# Side-chain changes in a minibinder against a nitroreductase

The target was a nitroreductase from Actinomycetes.

Target sequence: MGLIDHRPRRLLRRALRMPLWLYRHDLGWLLGTRVVYLATRGRRTGLRRETVLEVVGLNRAAGTVYVVSGWGARSDWYRNLLSAPALEIRLGRRRLQAPRHRFLDAEECRSLLIGYRARHPYAWKVIAPMLGFPADPSGIRGLDRVRAVSFSPASRPTPYRNDDEPARA

Starting binder: DEDRPTGAEVVRRYFGRPLTPKERELAVRFAERFAASNGDLFESGEPSREERERFRDAFFDAFKAELAA

A model of the two together, with the target as the first chain:
Amino acid sequence: MGLIDHRPRRLLRRALRMPLWLYRHDLGWLLGTRVVYLATRGRRTGLRRETVLEVVGLNRAAGTVYVVSGWGARSDWYRNLLSAPALEIRLGRRRLQAPRHRFLDAEECRSLLIGYRARHPYAWKVIAPMLGFPADPSGIRGLDRVRAVSFSPASRPTPYRNDDEPARA
Amino acid sequence: DEDRPTGAEVVRRYFGRPLTPKERELAVRFAERFAASNGDLFESGEPSREERERFRDAFFDAFKAELAA
């Protein structure tokens, strides 16, 4: 029984509240490119829904950011994207209104998670269970429930480099 | 829906220059302590433009004071 099945409410609320609070006060750029703010339209209410997600991949030249749902279609943000485009993302010092999104296939998702684990092995050990990522993304088990989405500029050329973001090791 | 400042505009307003990587790290850790001391702030809904500006002013006033110490 990992955190995926029985996440503590207090820990989850703290993990979500501080980053979201920073974005709400225009301070999200302090978080760099490790997380991304996503606003979607609620599929049932039509109201703006906000969340903060771990950035699992980033193509800086294309301006494409990749996120995953370890709980697949159970996550509200993923289900909202099935019904309507995202309203906005904020990543580092950048804001993209009405970004284009694409649902990745299983092989793309596997490659993405393998790459993420390779770059952030210690973060993977801590964060993966909390976010529902599989322990071993190279295996078949667990990936059938994982969904990945990319966001990129809607109709613009490659976005700017993030000159104010520190380099990641 | 309102126009929001970019990160570049916020940094320019409060520092006149980009933050160093170390300063950014310190600001994030400060934000964690600030949030712990002001837990009720996280119960708020979407703040107004005026509320966001007042909060950023207070946040950076306190953060700059900590950096000077």

All structures and binding effects described here were computed, and confirming them would take experiments.

## 1. Ala27 to Lys

Binder Ala27, in helix 2, rested against target Leu30 and was changed to Lys. The modelled interface deteriorated sharply, and the starting design remained the parent. The variant could not be placed reliably, probably because a long, charged side chain did not fit against the leucine.

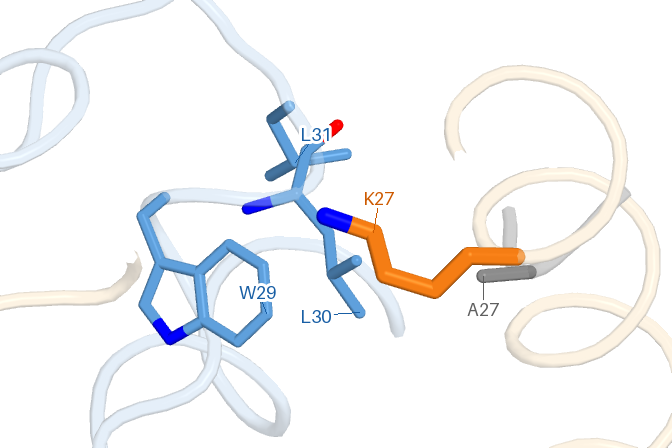
Ala27 to Lys, overlaid on the parent's pose near target Trp29, Leu30 and Leu31, with the old side chain gray, the new one orange and target residues blue. Each close-up shows one of several predicted models, with close polar atoms joined by dashes; the text goes by what most predictions agree on, which may be fewer bonds.

## 2. Ala35 to Val

Binder Ala35, in helix 2, touched target Met18 and became Val. The variant was expected to be a much stronger binder and became the parent. Val35 reached target Arg17 and Trp21 as well as Met18, suggesting that its extra methyl groups filled spare room. Elsewhere, binder Val28 gained contact with target Leu31.

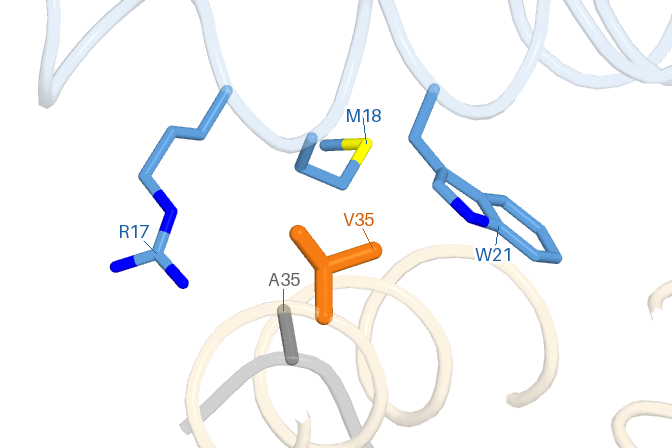
Ala35 to Val, with target Arg17, Met18 and Trp21.

## 3. Ala31 to Leu and Glu46 to Asp

Binder Ala31, in helix 2 against target Met18 and Leu22, became Leu. Binder loop residue Glu46, salt-bridged to target Arg48 and Arg90 but near target Glu50, became Asp. Together the changes were expected to reduce affinity greatly, and both were dropped. No dependable binding arrangement emerged. Leucine may have crowded the helix, or the shorter aspartate may have fallen short of the arginines.

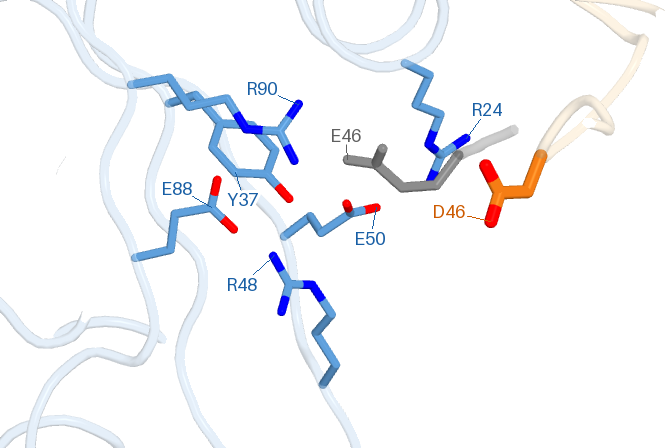
Glu46 to Asp, with target residues including Arg48, Glu50 and Arg90.

## 4. Ala8 to Arg and Ser44 to Asn

Binder Ala8 in helix 1 became Arg, and loop residue Ser44 became Asn; neither had touched the target consistently. The modelled interface was essentially unchanged, so the parent stayed. Arg8 only grazed target Arg93 and Asn44 found no lasting partner, which probably explained the lack of effect.

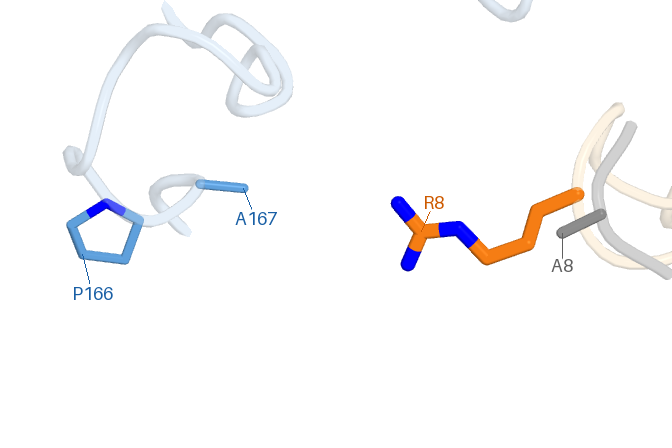
Ala8 to Arg, with target Pro166 and Ala167.

## 5. Asp1 to Gln and Ala31 to Ile

The binder's terminal Asp1, which brushed target Arg95, became Gln, while its Ala31, against target Met18 and Leu22, became Ile. A much weaker binder was expected, and the parent was kept. The model found no trustworthy placement. Bulk at position 31 was again a plausible cause, though the changes were not separated.

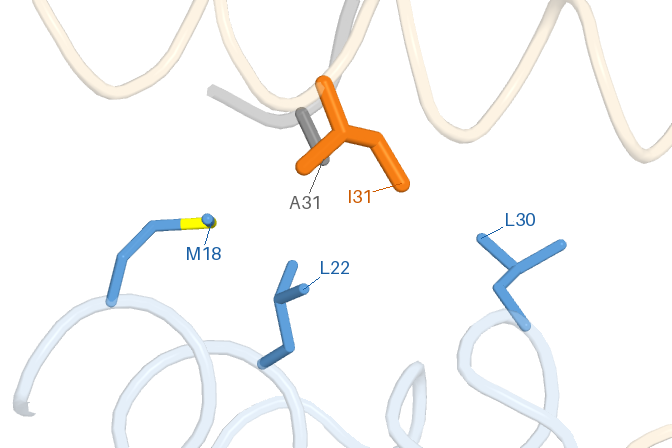
Ala31 to Ile, with target Met18, Leu22 and Leu30.

## 6. Phe55 to Arg and Phe60 to Val

In binder helix 3, Phe55 touched target His25 and became Arg, while Phe60 touched target Leu27 and became Val. The modelled interface improved, and both changes were carried forward. Arg55 kept the His25 contact, whereas Val60 only skimmed Leu27. Binder Phe59 gained target Leu22 and Leu30, and binder Phe15 gained target Trp29. Removing the rings may have let other aromatic residues settle closer, but neither change could be credited alone.

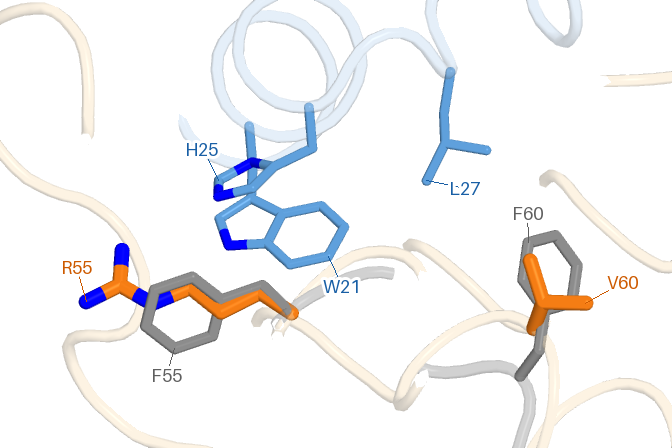
Phe55 to Arg and Phe60 to Val, with target Trp21, His25 and Leu27.

## 7. Val10 to Asp and Ala31 to Ile

Binder Val10, in helix 1 against target Trp29, became Asp, and binder Ala31, against target Met18 and Leu22, became Ile. The modelled interface deteriorated severely, and the variant was set aside. Asp10 kept Trp29 and formed a salt bridge with target Arg93, but the binder shifted and Ile31 lost Met18. The branched side chain may have pushed helix 2 out of position.

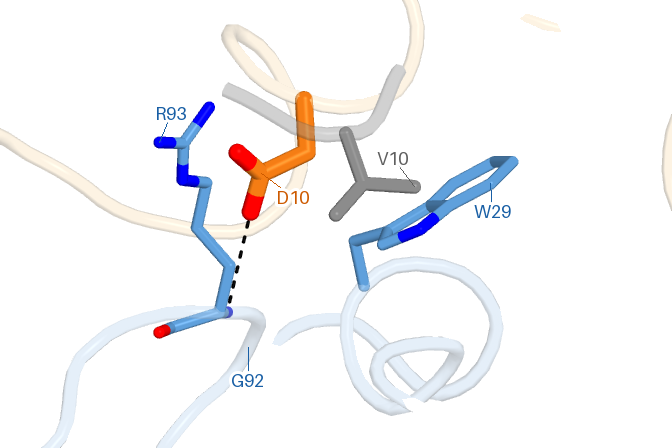
Val10 to Asp, with the parent overlaid on the new pose near target Trp29, Gly92 and Arg93.

## 8. Arg24 to Met

Binder Arg24, in helix 2, lightly touched the target from Trp29 to Gly32 and was changed to Met. Predicted affinity stayed about level, and the parent was retained. Met24 lay more firmly against target Trp29 and Leu30; the contacts did not explain why this brought no benefit.

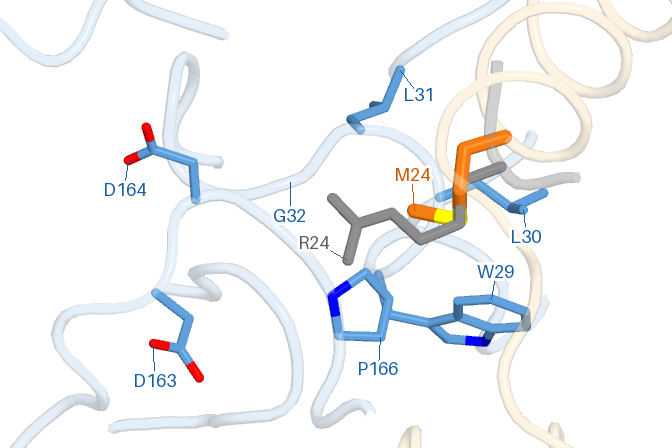
Binder Arg24 to Met, with target residues including Trp29, Leu30, Leu31 and Gly32.

## 9. Val35 to Ser and Phe42 to Tyr

Binder Val35, against target Arg17, Met18 and Trp21, became Ser. Binder loop residue Phe42, against target Arg17, Leu20 and Arg24, became Tyr. The pair was expected to reduce affinity and was not kept. Ser35 retained only Met18, while Tyr42 touched target Arg17 and Trp21 and made a backbone hydrogen bond to target Arg24. Binder Val28 lost target Leu30 and Leu31. Poorer nonpolar packing at position 35 was a likely cause, consistent with variant 2.

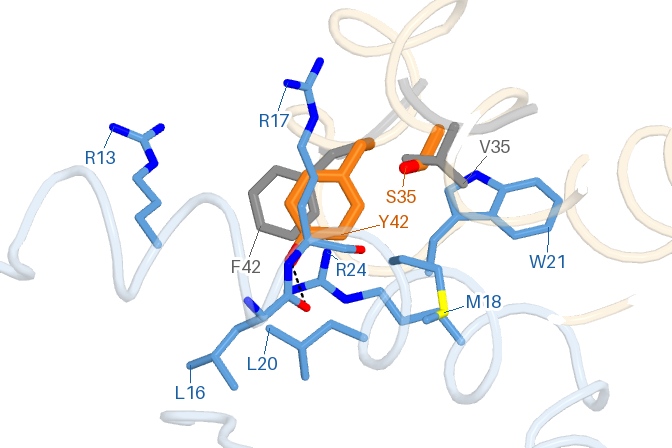
Phe42 to Tyr and Val35 to Ser, with target residues including Arg17, Met18, Leu20, Trp21 and Arg24.

## 10. Asp1 to Glu and Glu46 to Arg

Binder Asp1, in faint contact with target Arg95 and Gln97, became Glu, and binder Glu46, near target Glu50, became Arg. The modelled interface neither improved nor deteriorated, leaving the parent in place. Glu1 still brushed Gln97. Arg46 sat near target Arg48, apparently trading one charge repulsion for another.

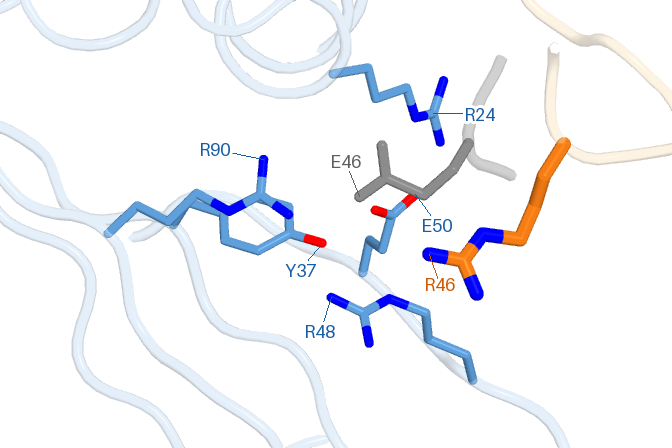
Glu46 to Arg, with target Arg24, Tyr37, Arg48, Glu50 and Arg90.

## 11. Arg56 to Met

Binder Arg56, in helix 3, became Met. It had hydrogen-bonded to the backbone of target His25, formed a salt bridge with Asp26 and lain against Leu27. This variant was expected to be a far weaker binder and was discarded. Its position on the target was uncertain. Methionine offers length without charge or hydrogen-bond donors, so the arginine's polar contacts probably anchored this region.

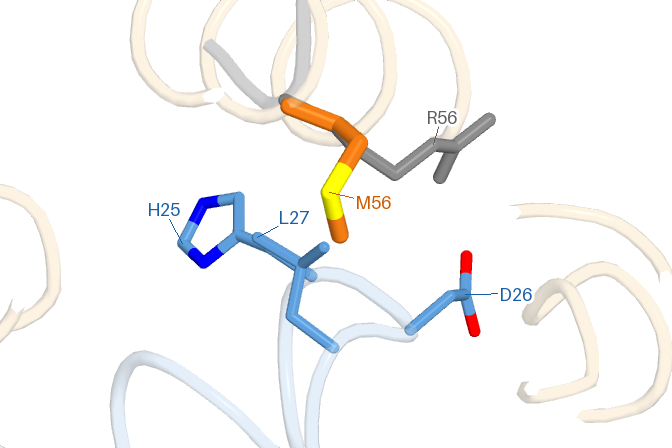
Arg56 to Met, overlaid on the parent's pose near target His25, Asp26 and Leu27.

## 12. Ala8 to Arg

Binder Ala8, now just within reach of target Arg93, was changed to Arg alone. Little effect on affinity was expected, and the parent stood. Arg8 made the same glancing contact, perhaps because its flexible side chain could keep the positive charges apart.

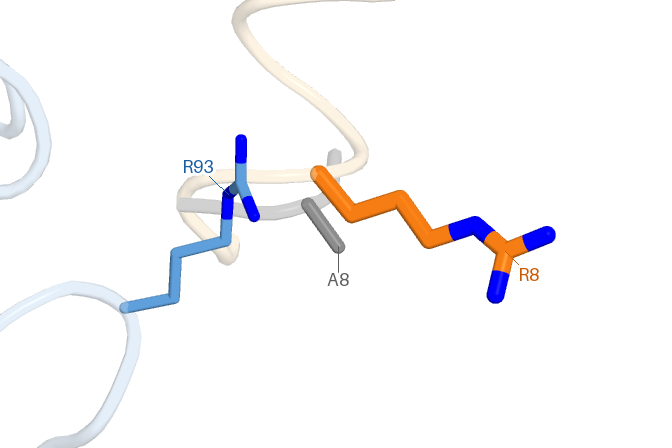
Ala8 to Arg, with target Arg93.

## 13. Arg4 to Leu and Arg24 to Glu

Binder Arg4, in the opening loop, became Leu. It had hydrogen-bonded to the backbone of target Arg24, formed a salt bridge with target Asp26 and lain against target Arg90 and Arg95. Binder Arg24, loosely touching target Trp29 to Gly32, became Glu. The modelled interface deteriorated greatly, and neither change was kept. Leu4 retained only Arg95, Glu24 grazed Trp29 and Leu30, and binder Pro5 lost Asp26. Losing Arg4's polar contacts probably loosened the loop, although Glu24 may also have contributed.

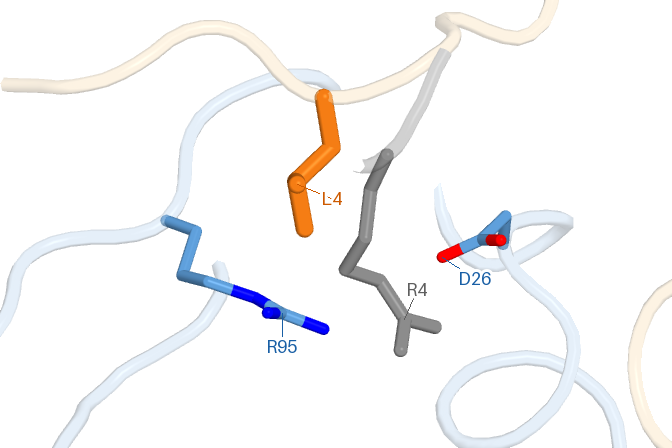
Arg4 to Leu, with the parent overlaid on the new pose near target Asp26 and Arg95.

## 14. Arg24 to Lys and Arg52 to Thr

Binder Arg24, at the edge of target Trp29 to Gly32, became Lys. Binder Arg52 in helix 3, which touched target Arg24 and His25 and salt-bridged target Asp26, became Thr. The variant was expected to bind about as well as the parent, which was retained. Lys24 lay near target Arg93, and Thr52 kept only His25. The lost salt bridge seemed dispensable, perhaps because binder Arg4 and Arg56 still engaged Asp26.

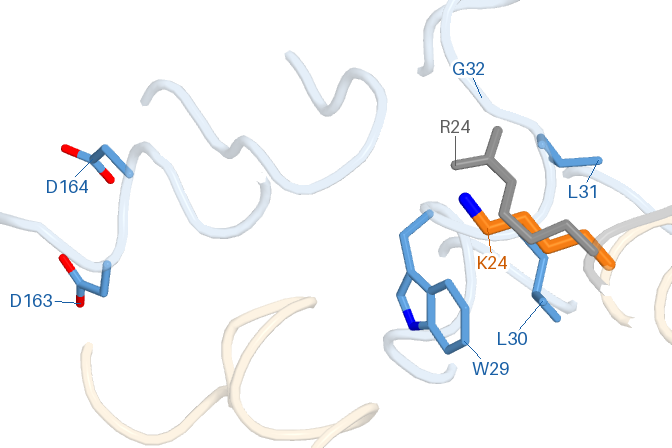
Binder Arg24 to Lys, with target residues including Trp29, Leu30, Asp163 and Asp164.

## 15. Thr6 to Asp and Arg24 to Ile

Binder loop residue Thr6, which brushed target Arg93, became Asp, and binder Arg24, lightly touching target Trp29 to Gly32, became Ile. The changes were expected to enhance affinity, and this variant became the parent. Asp6 formed a salt bridge with Arg93, and Ile24 settled against target Trp29 and Leu30. Binder Ala8 gained Trp29 and Arg93, while binder Val10, Phe15 and Leu19 lost Trp29. Since similar contacts from Met24 had made no difference, the salt bridge was a plausible contributor, though it was not isolated here.

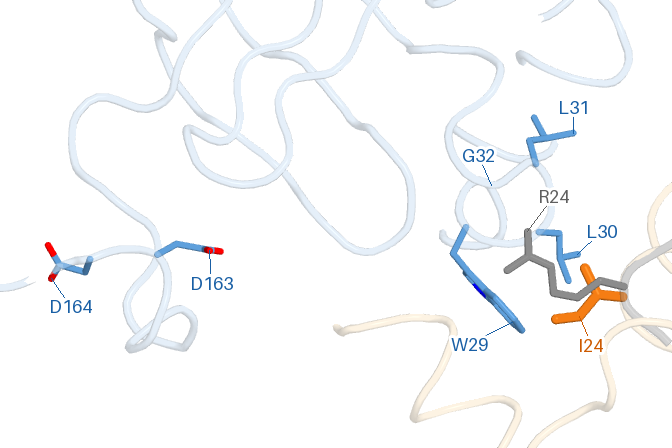
Binder Arg24 to Ile, with target residues including Trp29, Leu30, Leu31 and Gly32.

## 16. Glu32 to Met

Binder Glu32, in helix 2 against target Met18, became Met. The modelled interface deteriorated, so Glu32 stayed. Met32 still touched Met18, but binder Asp6 lost its salt bridge and binder Ala8 lost target Trp29 and Arg93. The local contacts did not explain these distant losses.

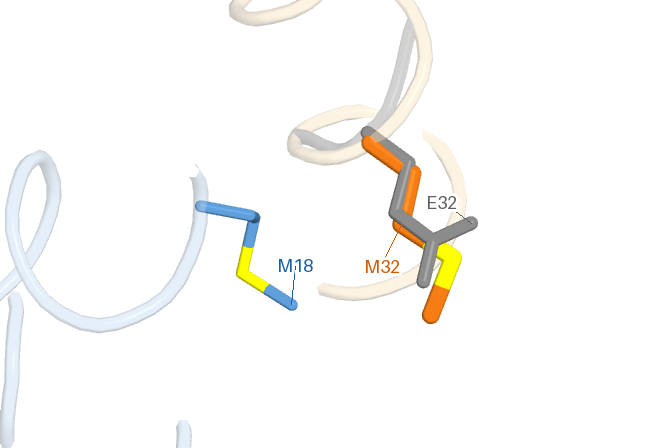
Glu32 to Met, with target Met18.

## 17. Ala8 to Leu

Binder Ala8, now seated against target Trp29 and Arg93, became Leu. A weaker binder was expected, and the change was dropped. Leu8 lost Trp29 and only grazed Arg93, suggesting that it could not occupy the space that alanine used in this parent.

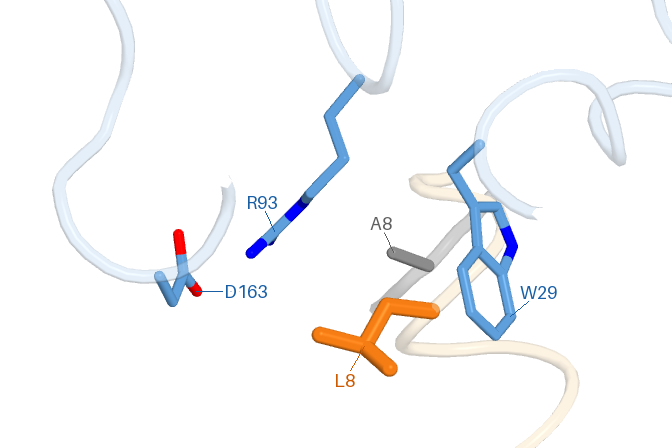
Ala8 to Leu, with target Trp29, Arg93 and Asp163.

## 18. Asp6 to Ala

Binder Asp6, salt-bridged to target Arg93, became Ala. The change was expected to reduce affinity, and the parent was kept. Ala6 had no consistent partner, binder Ala8 lost target Trp29 and Arg93, and binder Ile24 lost Trp29. The salt bridge therefore probably helped hold the neighbouring packing in place.

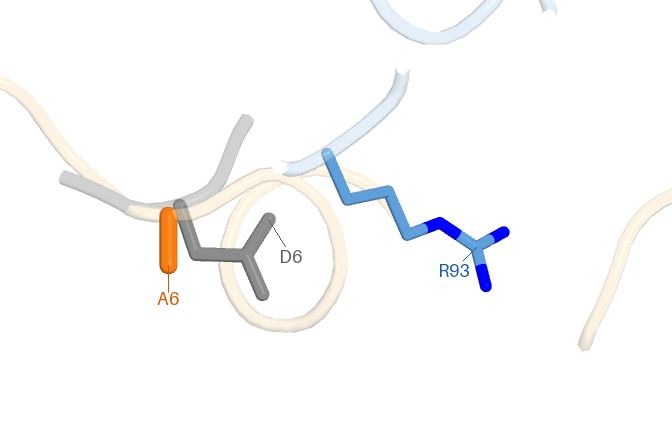
Asp6 to Ala, with target Arg93.

## 19. Ala31 to Leu

Binder Ala31, against target Met18 and Leu22, was changed to Leu alone. The modelled interface deteriorated sharply, and alanine was retained. The leucine touched the same residues, but the binder shifted and its Asp6 lost the salt bridge to target Arg93. Extra bulk here seemed enough to displace the binder, in keeping with variants 3, 5 and 7.

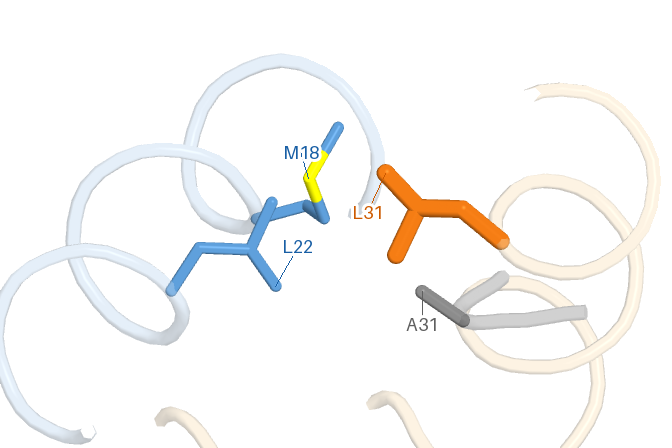
Ala31 to Leu, with target Met18 and Leu22.

## The resulting design

Variant 15 was the best overall and was expected to be a much stronger binder than the starting design. It carried Thr6 to Asp, Arg24 to Ile, Ala35 to Val, Phe55 to Arg and Phe60 to Val.

Final binder: DEDRPDGAEVVRRYFGRPLTPKEIELAVRFAERFVASNGDLFESGEPSREERERRRDAFVDAFKAELAA

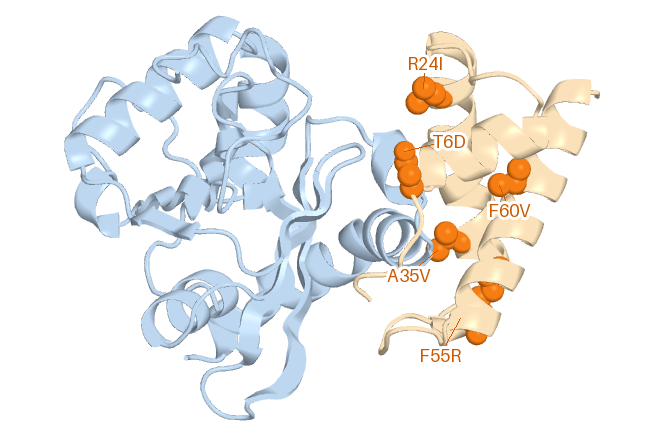
The whole final complex, with the target pale blue, the binder pale orange and side chains that differ from the start as orange spheres.

## What the predictions favored

Along binder helix 2, the predictions favored nonpolar side chains sized to the target's surface. Val suited position 35, against target Arg17, Met18 and Trp21. Ala suited position 27, against target Leu30, and position 31, against target Met18 and Leu22. Near target Trp29, the final design favored Ala over Leu at binder position 8, whereas position 24 accepted Arg, Lys, Met or Ile.

Around this patch, the predictions favored specific charge pairs: binder Arg56, and probably Arg4, with target Asp26, and binder Asp6 with target Arg93. Binder Ile24, Arg55 and Val60 were favored as parts of paired changes, so their individual worth remained unknown. Binder positions 1, 44, 46 and 52 tolerated at least some substitution.

The binder changes to avoid, according to the predictions, were bulk at position 31, Lys at 27, Met at 32, probably Ser at 35, and removal of the charged anchors at 6, 56 and probably 4.